# Fitting a nanobody to the helical face of a Flavobacterium Hpt domain

The chemical problem at this site is that greasy and charged side chains share one helical surface. Leucines, isoleucines and phenylalanines lie among lysines and acidic residues, so a binder has to cover the nonpolar patches without stranding a charge away from water. The target was an Hpt domain-containing protein from Flavobacterium sp., and the binder was a nanobody (VHH). All structures and binding outcomes here were predicted computationally, and none was measured in an assay.

Target sequence: MAINYNLAKVFALADGDTDFVLKIARIFVEDVPKDLKELEKAIKQKKYEEAFLFAHKIKPSLELFGMLITHDDIILIESWAQLKGKRKEIAATFDSIKIQIGKAIKEIKKDYSIQ

Starting nanobody: QVQLQESGGGLVQAGGSLRLSCAASERTKIKESMGWFRQGPGKEREFAAAIGWSDGSTYYADSVKGRFTISRDNDKNTVYLQMNSLKPDDTAVYYCAASFHDNEFYLFLADFYYYWGQGTQVTVSS

Predicted complex (target, then binder):
Amino acid sequence: MAINYNLAKVFALADGDTDFVLKIARIFVEDVPKDLKELEKAIKQKKYEEAFLFAHKIKPSLELFGMLITHDDIILIESWAQLKGKRKEIAATFDSIKIQIGKAIKEIKKDYSIQ
Amino acid sequence: QVQLQESGGGLVQAGGSLRLSCAASERTKIKESMGWFRQGPGKEREFAAAIGWSDGSTYYADSVKGRFTISRDNDKNTVYLQMNSLKPDDTAVYYCAASFHDNEFYLFLADFYYYWGQGTQVTVSS
């Protein structure tokens, strides 16, 4: 049983279409890590507009996959970017997001046999 | 920051046509797909059409397929919705929206659109 994600919303949208659920899971596994790398790069370089945009892009995927704590943390990244904060203010939050997304992706890949 | 402005709404008789336009004020550093959503009286907002940023693939709700056409002019940062064979059930406020996603399955979902216009009213009389 997965503890780092919840696809209840996706199953509700799928209405029994298991191929739809698999495709949504594959998209998350493929796209979110790429966006997370861009977000990390933007934070390190203090490129606040890019950091906001990538955090904003990732955010709805976290809600769709029931990752509510990670979703709240990504909102903190958005706020930090808008306020043009210091990197030390957000480093722990970003590290937590990275760990939580990594755990979710590992479980999703196992649960849906995704390589 | 992208700002979206719709135009072209109005009153039209059933069987008629309207063309909606949505002008974007600027492009971000992340490419954007565009979509049209609509909200009829007493109904929830629903997907109508989208056009992806990568190859310009178009997607339509079943209720509008064959009657509505989405198109894009990248030089003008403008997207269009040509609405033909309009029915009273097409009466709604039409919203233009932008997304950083390019995947069909996400583009049907309003939650994946980050910038929204104010909406333009389309009223189709019998």

Residues are numbered sequentially along each chain, without an antibody numbering scheme. In the starting model, CDR1 lay against target E50, L53 and F54, while CDR3 reached from target L13 across F20 to I27 and along H56 to L64. Every change was made in the binder, and each variant was compared with the parent sequence, meaning the best design up to that point.

## CDR3 across the helical face

Incorporating Y106->R + F112->L + Y114->W was predicted to reduce affinity sharply. In the parent, Y106 rested on target I24 and I27, and F112 covered target P60, S61 and L64. Y114 lay along target H56, K57 and P60, with a hydrogen bond to the K57 backbone. The variant could not be placed reliably, so its contacts were unknown and no single change could be blamed.

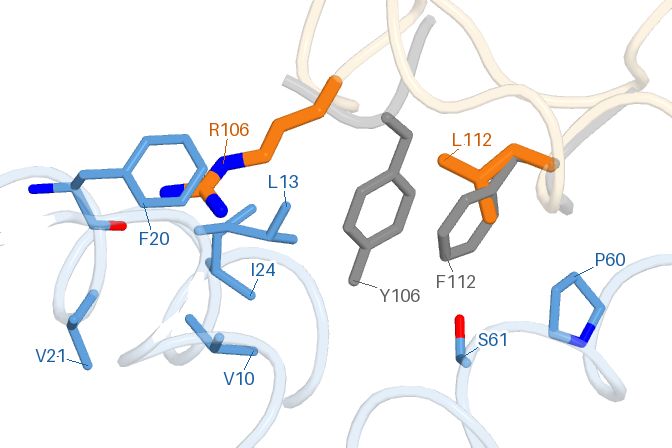
Y106->R and F112->L laid onto the earlier pose near target I24, P60 and S61, with old side chains gray, new ones orange and target residues blue. These views use one predicted model apiece and draw its polar contacts as dashes; the description keeps to bonds found in a majority of the models.

H101->W + L109->W + F112->Y was judged likely to be very detrimental to binding. H101 had touched target K57 and hydrogen-bonded to its backbone, while L109 had met target L13. This variant also lacked a trustworthy pose. All three replacements were larger, so crowding was plausible, though their effects could not be separated.

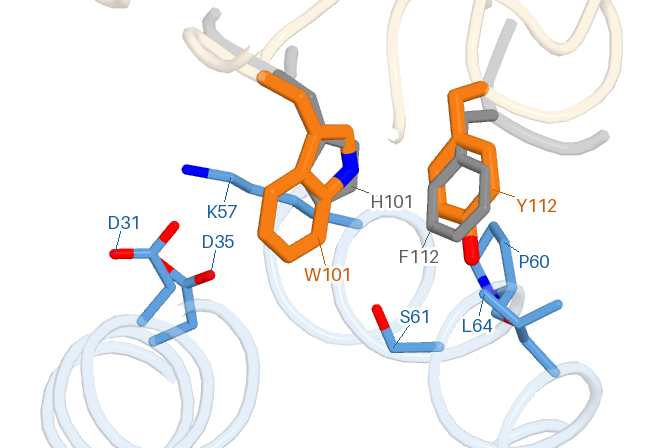
H101->W and F112->Y with target D31, D35, K57, P60, S61 and L64.

The single change Y106->L outperformed the parent sequence in predicted binding and was carried forward. Leucine kept the contact with target I27 but gave up the one with I24. An aliphatic side chain may have suited this nonpolar spot better than a long ring ending in a hydroxyl, although the contacts alone did not explain the gain.

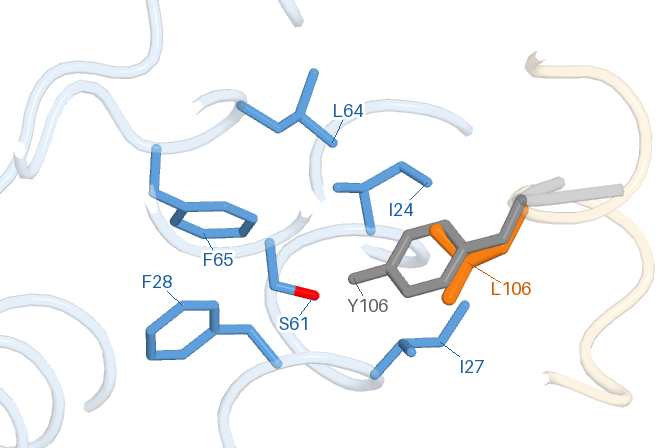
Y106->L among target I24, I27, F28, L64 and F65.

## The CDR1 edge and the I27 patch

Following K29->D, the modeled complex showed impaired binding. In the current parent, this CDR1 lysine lay against target E49 and E50 and formed a salt bridge with E49. Aspartate made no lasting contact, and the binder also lost the I30 contact with target F54 and the Y114 hydrogen bond to the K57 backbone. Reversing the charge beside two glutamates probably turned attraction into repulsion, and lysine stayed.

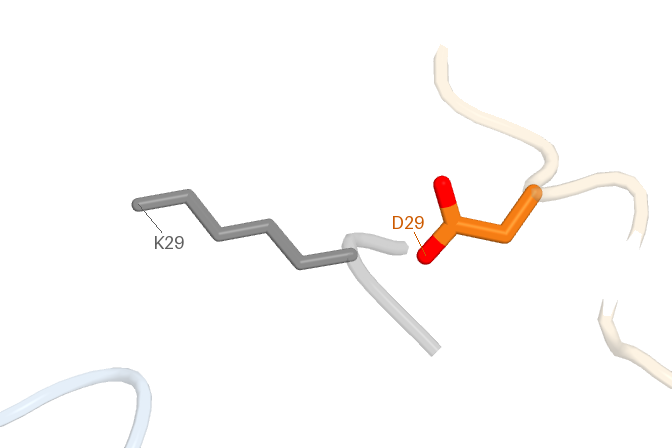
K29->D, with the old binder laid onto the new pose and no target residue close enough to draw.

The modeling suggested that L106->R greatly loosened binding. Leucine had sat on target I27, whereas the arginine variant had no dependable pose. Arginine is long, charged and costly to strip of water, which probably made it a poor partner for this nonpolar patch. Leucine was retained.

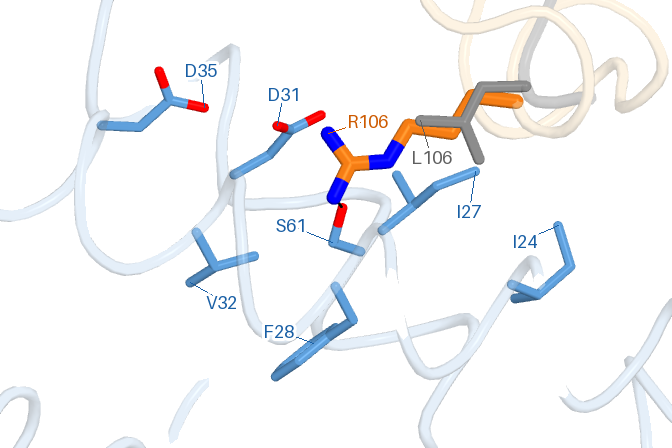
L106->R with target I24, I27, F28, D31 and D35.

## The contacts around P60, L64 and L13

Incorporating F112->L alone was predicted to cut affinity severely. The phenyl ring had spanned target P60, S61 and L64, and without it the binding arrangement became uncertain. Leucine is also hydrophobic, so the likely shortfall was shape: a branched chain lacks the flat face that an aromatic ring can lay against proline.

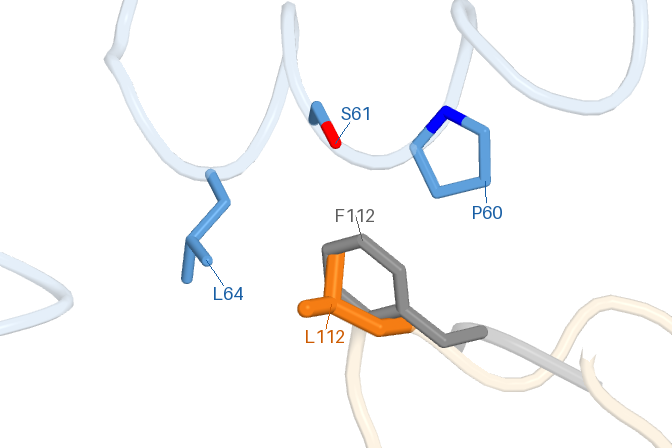
F112->L beside target P60, S61 and L64.

I30->L + L109->N + F112->L looked likely to be strongly detrimental as well. In the parent, I30 touched target L53 and F54, L109 touched target L13, and F112 covered the P60 patch. No credible pose emerged. Since F112->L had been so damaging by itself, this variant said little about the other two changes.

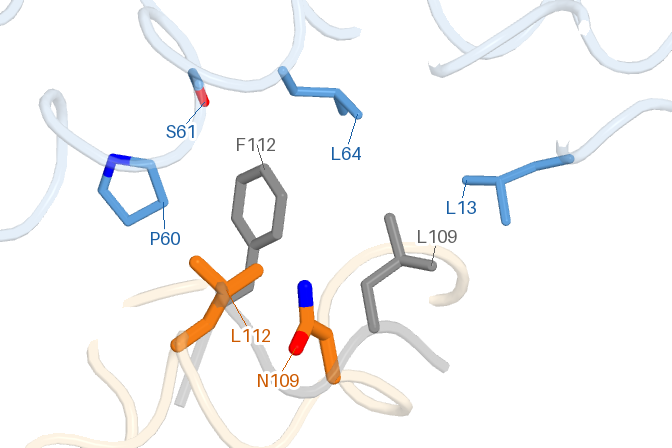
F112->L and L109->N with target L13, P60, S61 and L64.

F112->W fell far below the parent sequence in predicted binding. Tryptophan preserved aromatic character, yet the placement over target P60, S61 and L64 was no longer dependable. Its fused rings may have been too large for the space, which would mean that size mattered here along with flatness.

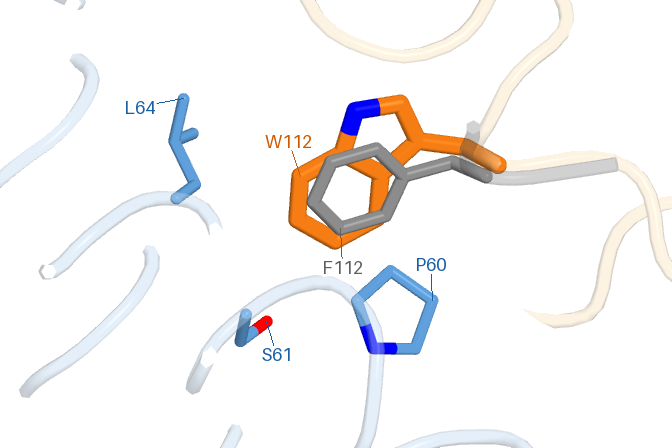
F112->W beside target P60, S61 and L64.

Following L109->T, predicted binding was badly impaired. The leucine had met target L13, and the threonine variant could not be positioned with confidence. Threonine is shorter and carries a hydroxyl, so it probably could not supply the same nonpolar reach. The parent remained the design with Y106->L alone.

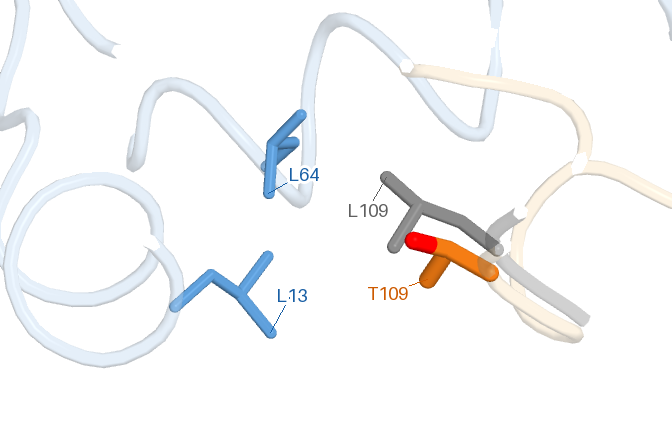
L109->T with target L13 and L64.

## Along CDR3, from the E63 side to F20 and I27

The modeled complex suggested that D111->E left binding about the same. Aspartate had been close to target E63, a pairing of like charges, while glutamate only grazed target P60. The change kept the negative charge and added no substantial contact, which fitted the neutral result. Aspartate stayed.

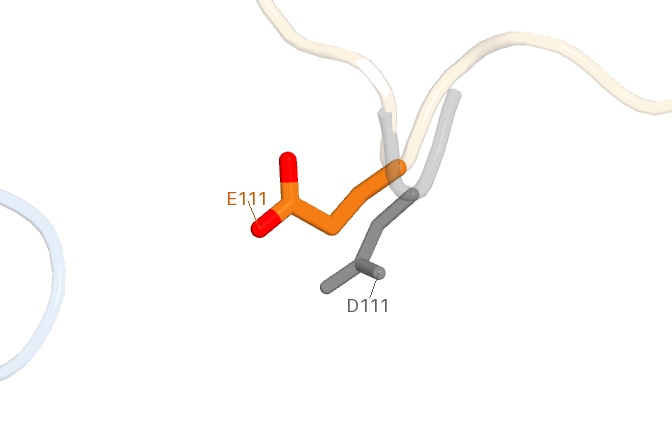
D111->E, with no target residue close enough to draw.

Incorporating N103->S was predicted to reduce affinity. Both asparagine and serine touched target I27, so no change of partner accounted for the loss. The smaller serine may have covered I27 less fully or supported the loop less well.

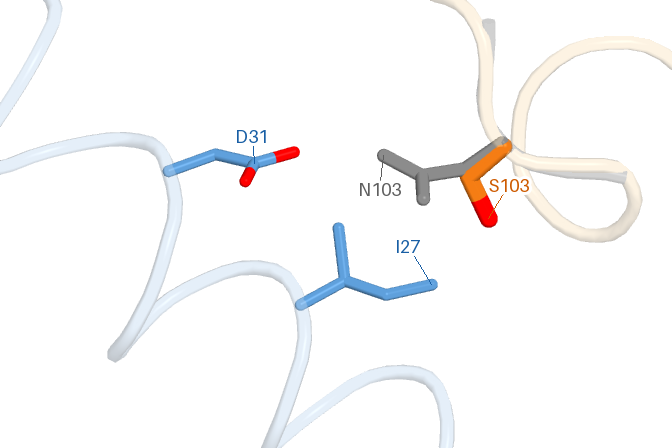
N103->S near target I27 and D31.

F108->I was rated likely to be highly beneficial for binding, and it joined the parent sequence. Phenylalanine had made no persistent contact with the target, and isoleucine only brushed target F20. Such a light touch hardly explained so large a gain. One possibility was that the smaller, beta-branched residue helped CDR3 settle into a shape that presented its neighbors better.

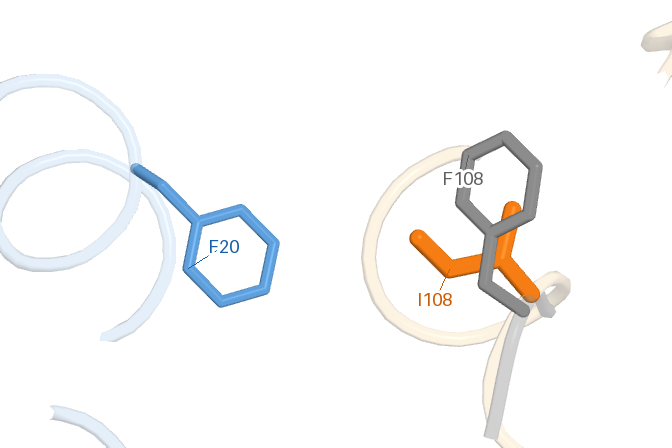
F108->I beside target F20.

N103->Y ranked far behind this new parent in predicted binding. Asparagine had rested on target I27. Tyrosine instead met target D31, D35, K57, I58 and S61 and hydrogen-bonded to D35, but the whole binder adopted a different pose. The ring probably did not fit the original arrangement, and its new contacts evidently did not compensate. With serine also worse, asparagine looked like the best size of those tried.

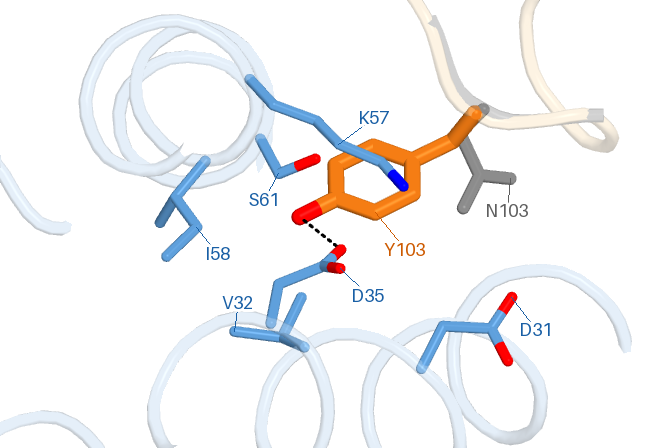
N103->Y, with the old binder laid onto the new pose, among target D31, D35, K57, I58 and S61.

Following F112->V, modeled binding was again heavily impaired, and the pose was unresolved. Valine was presumably too short to cover target P60, S61 and L64 as the ring had. Smaller and larger hydrophobic replacements had now both fared poorly, pointing to a close shape match for phenylalanine.

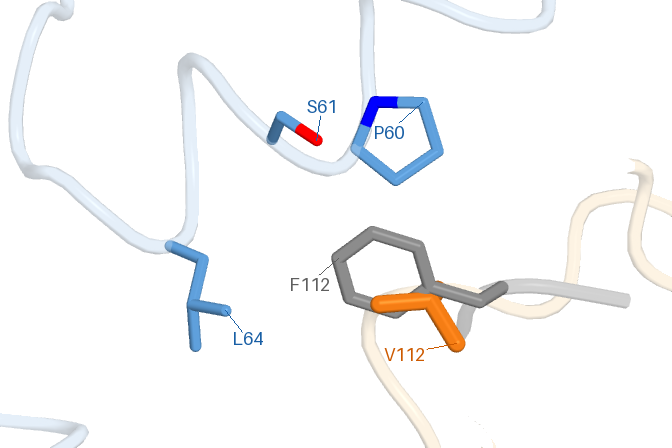
F112->V beside target P60, S61 and L64.

## The two lysines, K23 and K57

The modeled complex suggested that K31->I + D102->S + F105->Y tightened binding, and all three changes were carried forward. Binder positions 31 and 102 had no stable target contact before or after. Y105 kept the phenylalanine's contacts with target F20, K23 and I27 and added a hydrogen bond to K23, sensible chemistry where a nonpolar patch borders a lysine.

Elsewhere, the F100 backbone gained a hydrogen bond to target K57. I30 lost target F54, and Y114 lost both its packing against K57 and its hydrogen bond to that residue's backbone. The tyrosine hydroxyl was an appealing explanation for the gain, but no variant isolated it, so the credit belonged to the set.

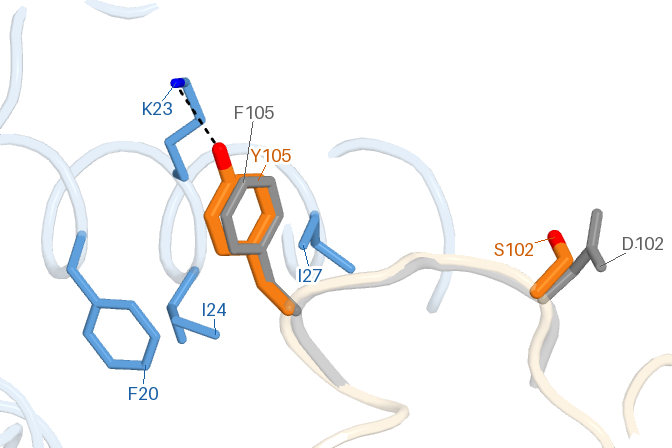
F105->Y and D102->S with target F20, K23, I24 and I27.

Incorporating F100->W was predicted to reduce affinity. Phenylalanine had lain against target L53 and K57, with its backbone hydrogen-bonded to K57. Tryptophan kept both partners and reached target H56, but that hydrogen bond disappeared, as did the one from H101 to the K57 backbone. The bulkier ring probably nudged the loop out of register.

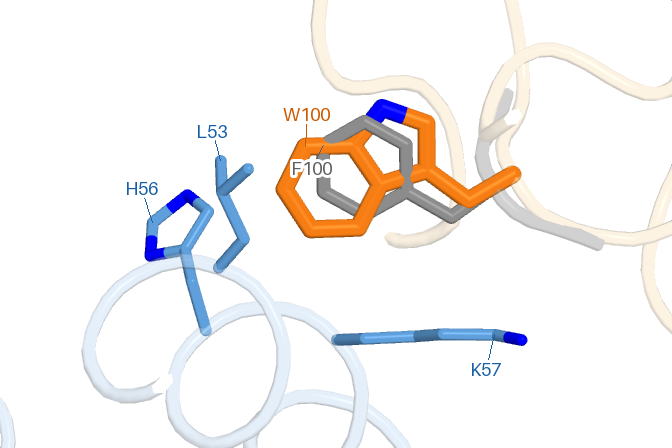
F100->W with target L53, H56 and K57.

F100->M was likely to be about neutral for binding. Methionine traded target L53 for H56 while keeping both the K57 contact and the backbone hydrogen bond. An aromatic ring therefore seemed dispensable here, provided the side chain left the backbone pairing intact. With no clear gain, phenylalanine stayed.

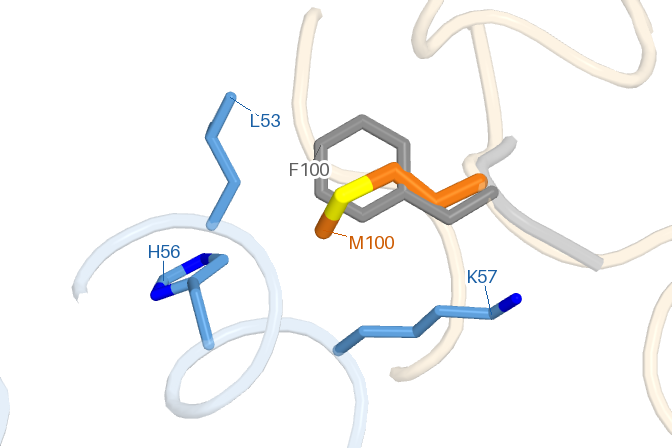
F100->M with target L53, H56 and K57.

## What this surface wants from a binder

The best design overall carried K31->I + D102->S + F105->Y + Y106->L + F108->I. Its predicted binding was far better than that of the starting nanobody, and its interface was modeled with confidence.

Final nanobody: QVQLQESGGGLVQAGGSLRLSCAASERTKIIESMGWFRQGPGKEREFAAAIGWSDGSTYYADSVKGRFTISRDNDKNTVYLQMNSLKPDDTAVYYCAASFHSNEYLLILADFYYYWGQGTQVTVSS

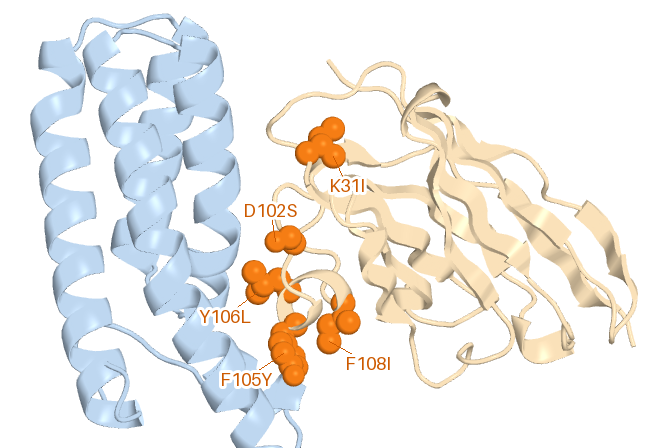
The whole final complex, with the target pale blue, the binder pale orange and side chains that differ from the start shown as orange spheres.

The predictions favored a CDR3 with closely fitted hydrophobic side chains: phenylalanine at 112 over target P60, S61 and L64, leucine at 109 against target L13, and leucine at 106 against target I27. They also favored a medium-sized asparagine at 103 and isoleucine over phenylalanine at 108, despite its minimal contact. Tyrosine at 105 suited target F20, K23 and I27, although it was only tested together with I31 and S102.

Around target K57, the models favored keeping the hydrogen bonds from binder positions 100 and 101, with phenylalanine or methionine at 100. Binder I30 on target L53 and Y114 on target H56 completed the interface, and position 111 accepted either acidic residue.

The predictions argued against arginine at 106, aspartate at 29 near the target's glutamates, threonine at 109, serine or tyrosine at 103, tryptophan at 100, and leucine, valine or tryptophan at 112. Touching more of the target was a poor guide, since the bulky replacements that reached additional residues did so while shifting the pose or losing hydrogen bonds.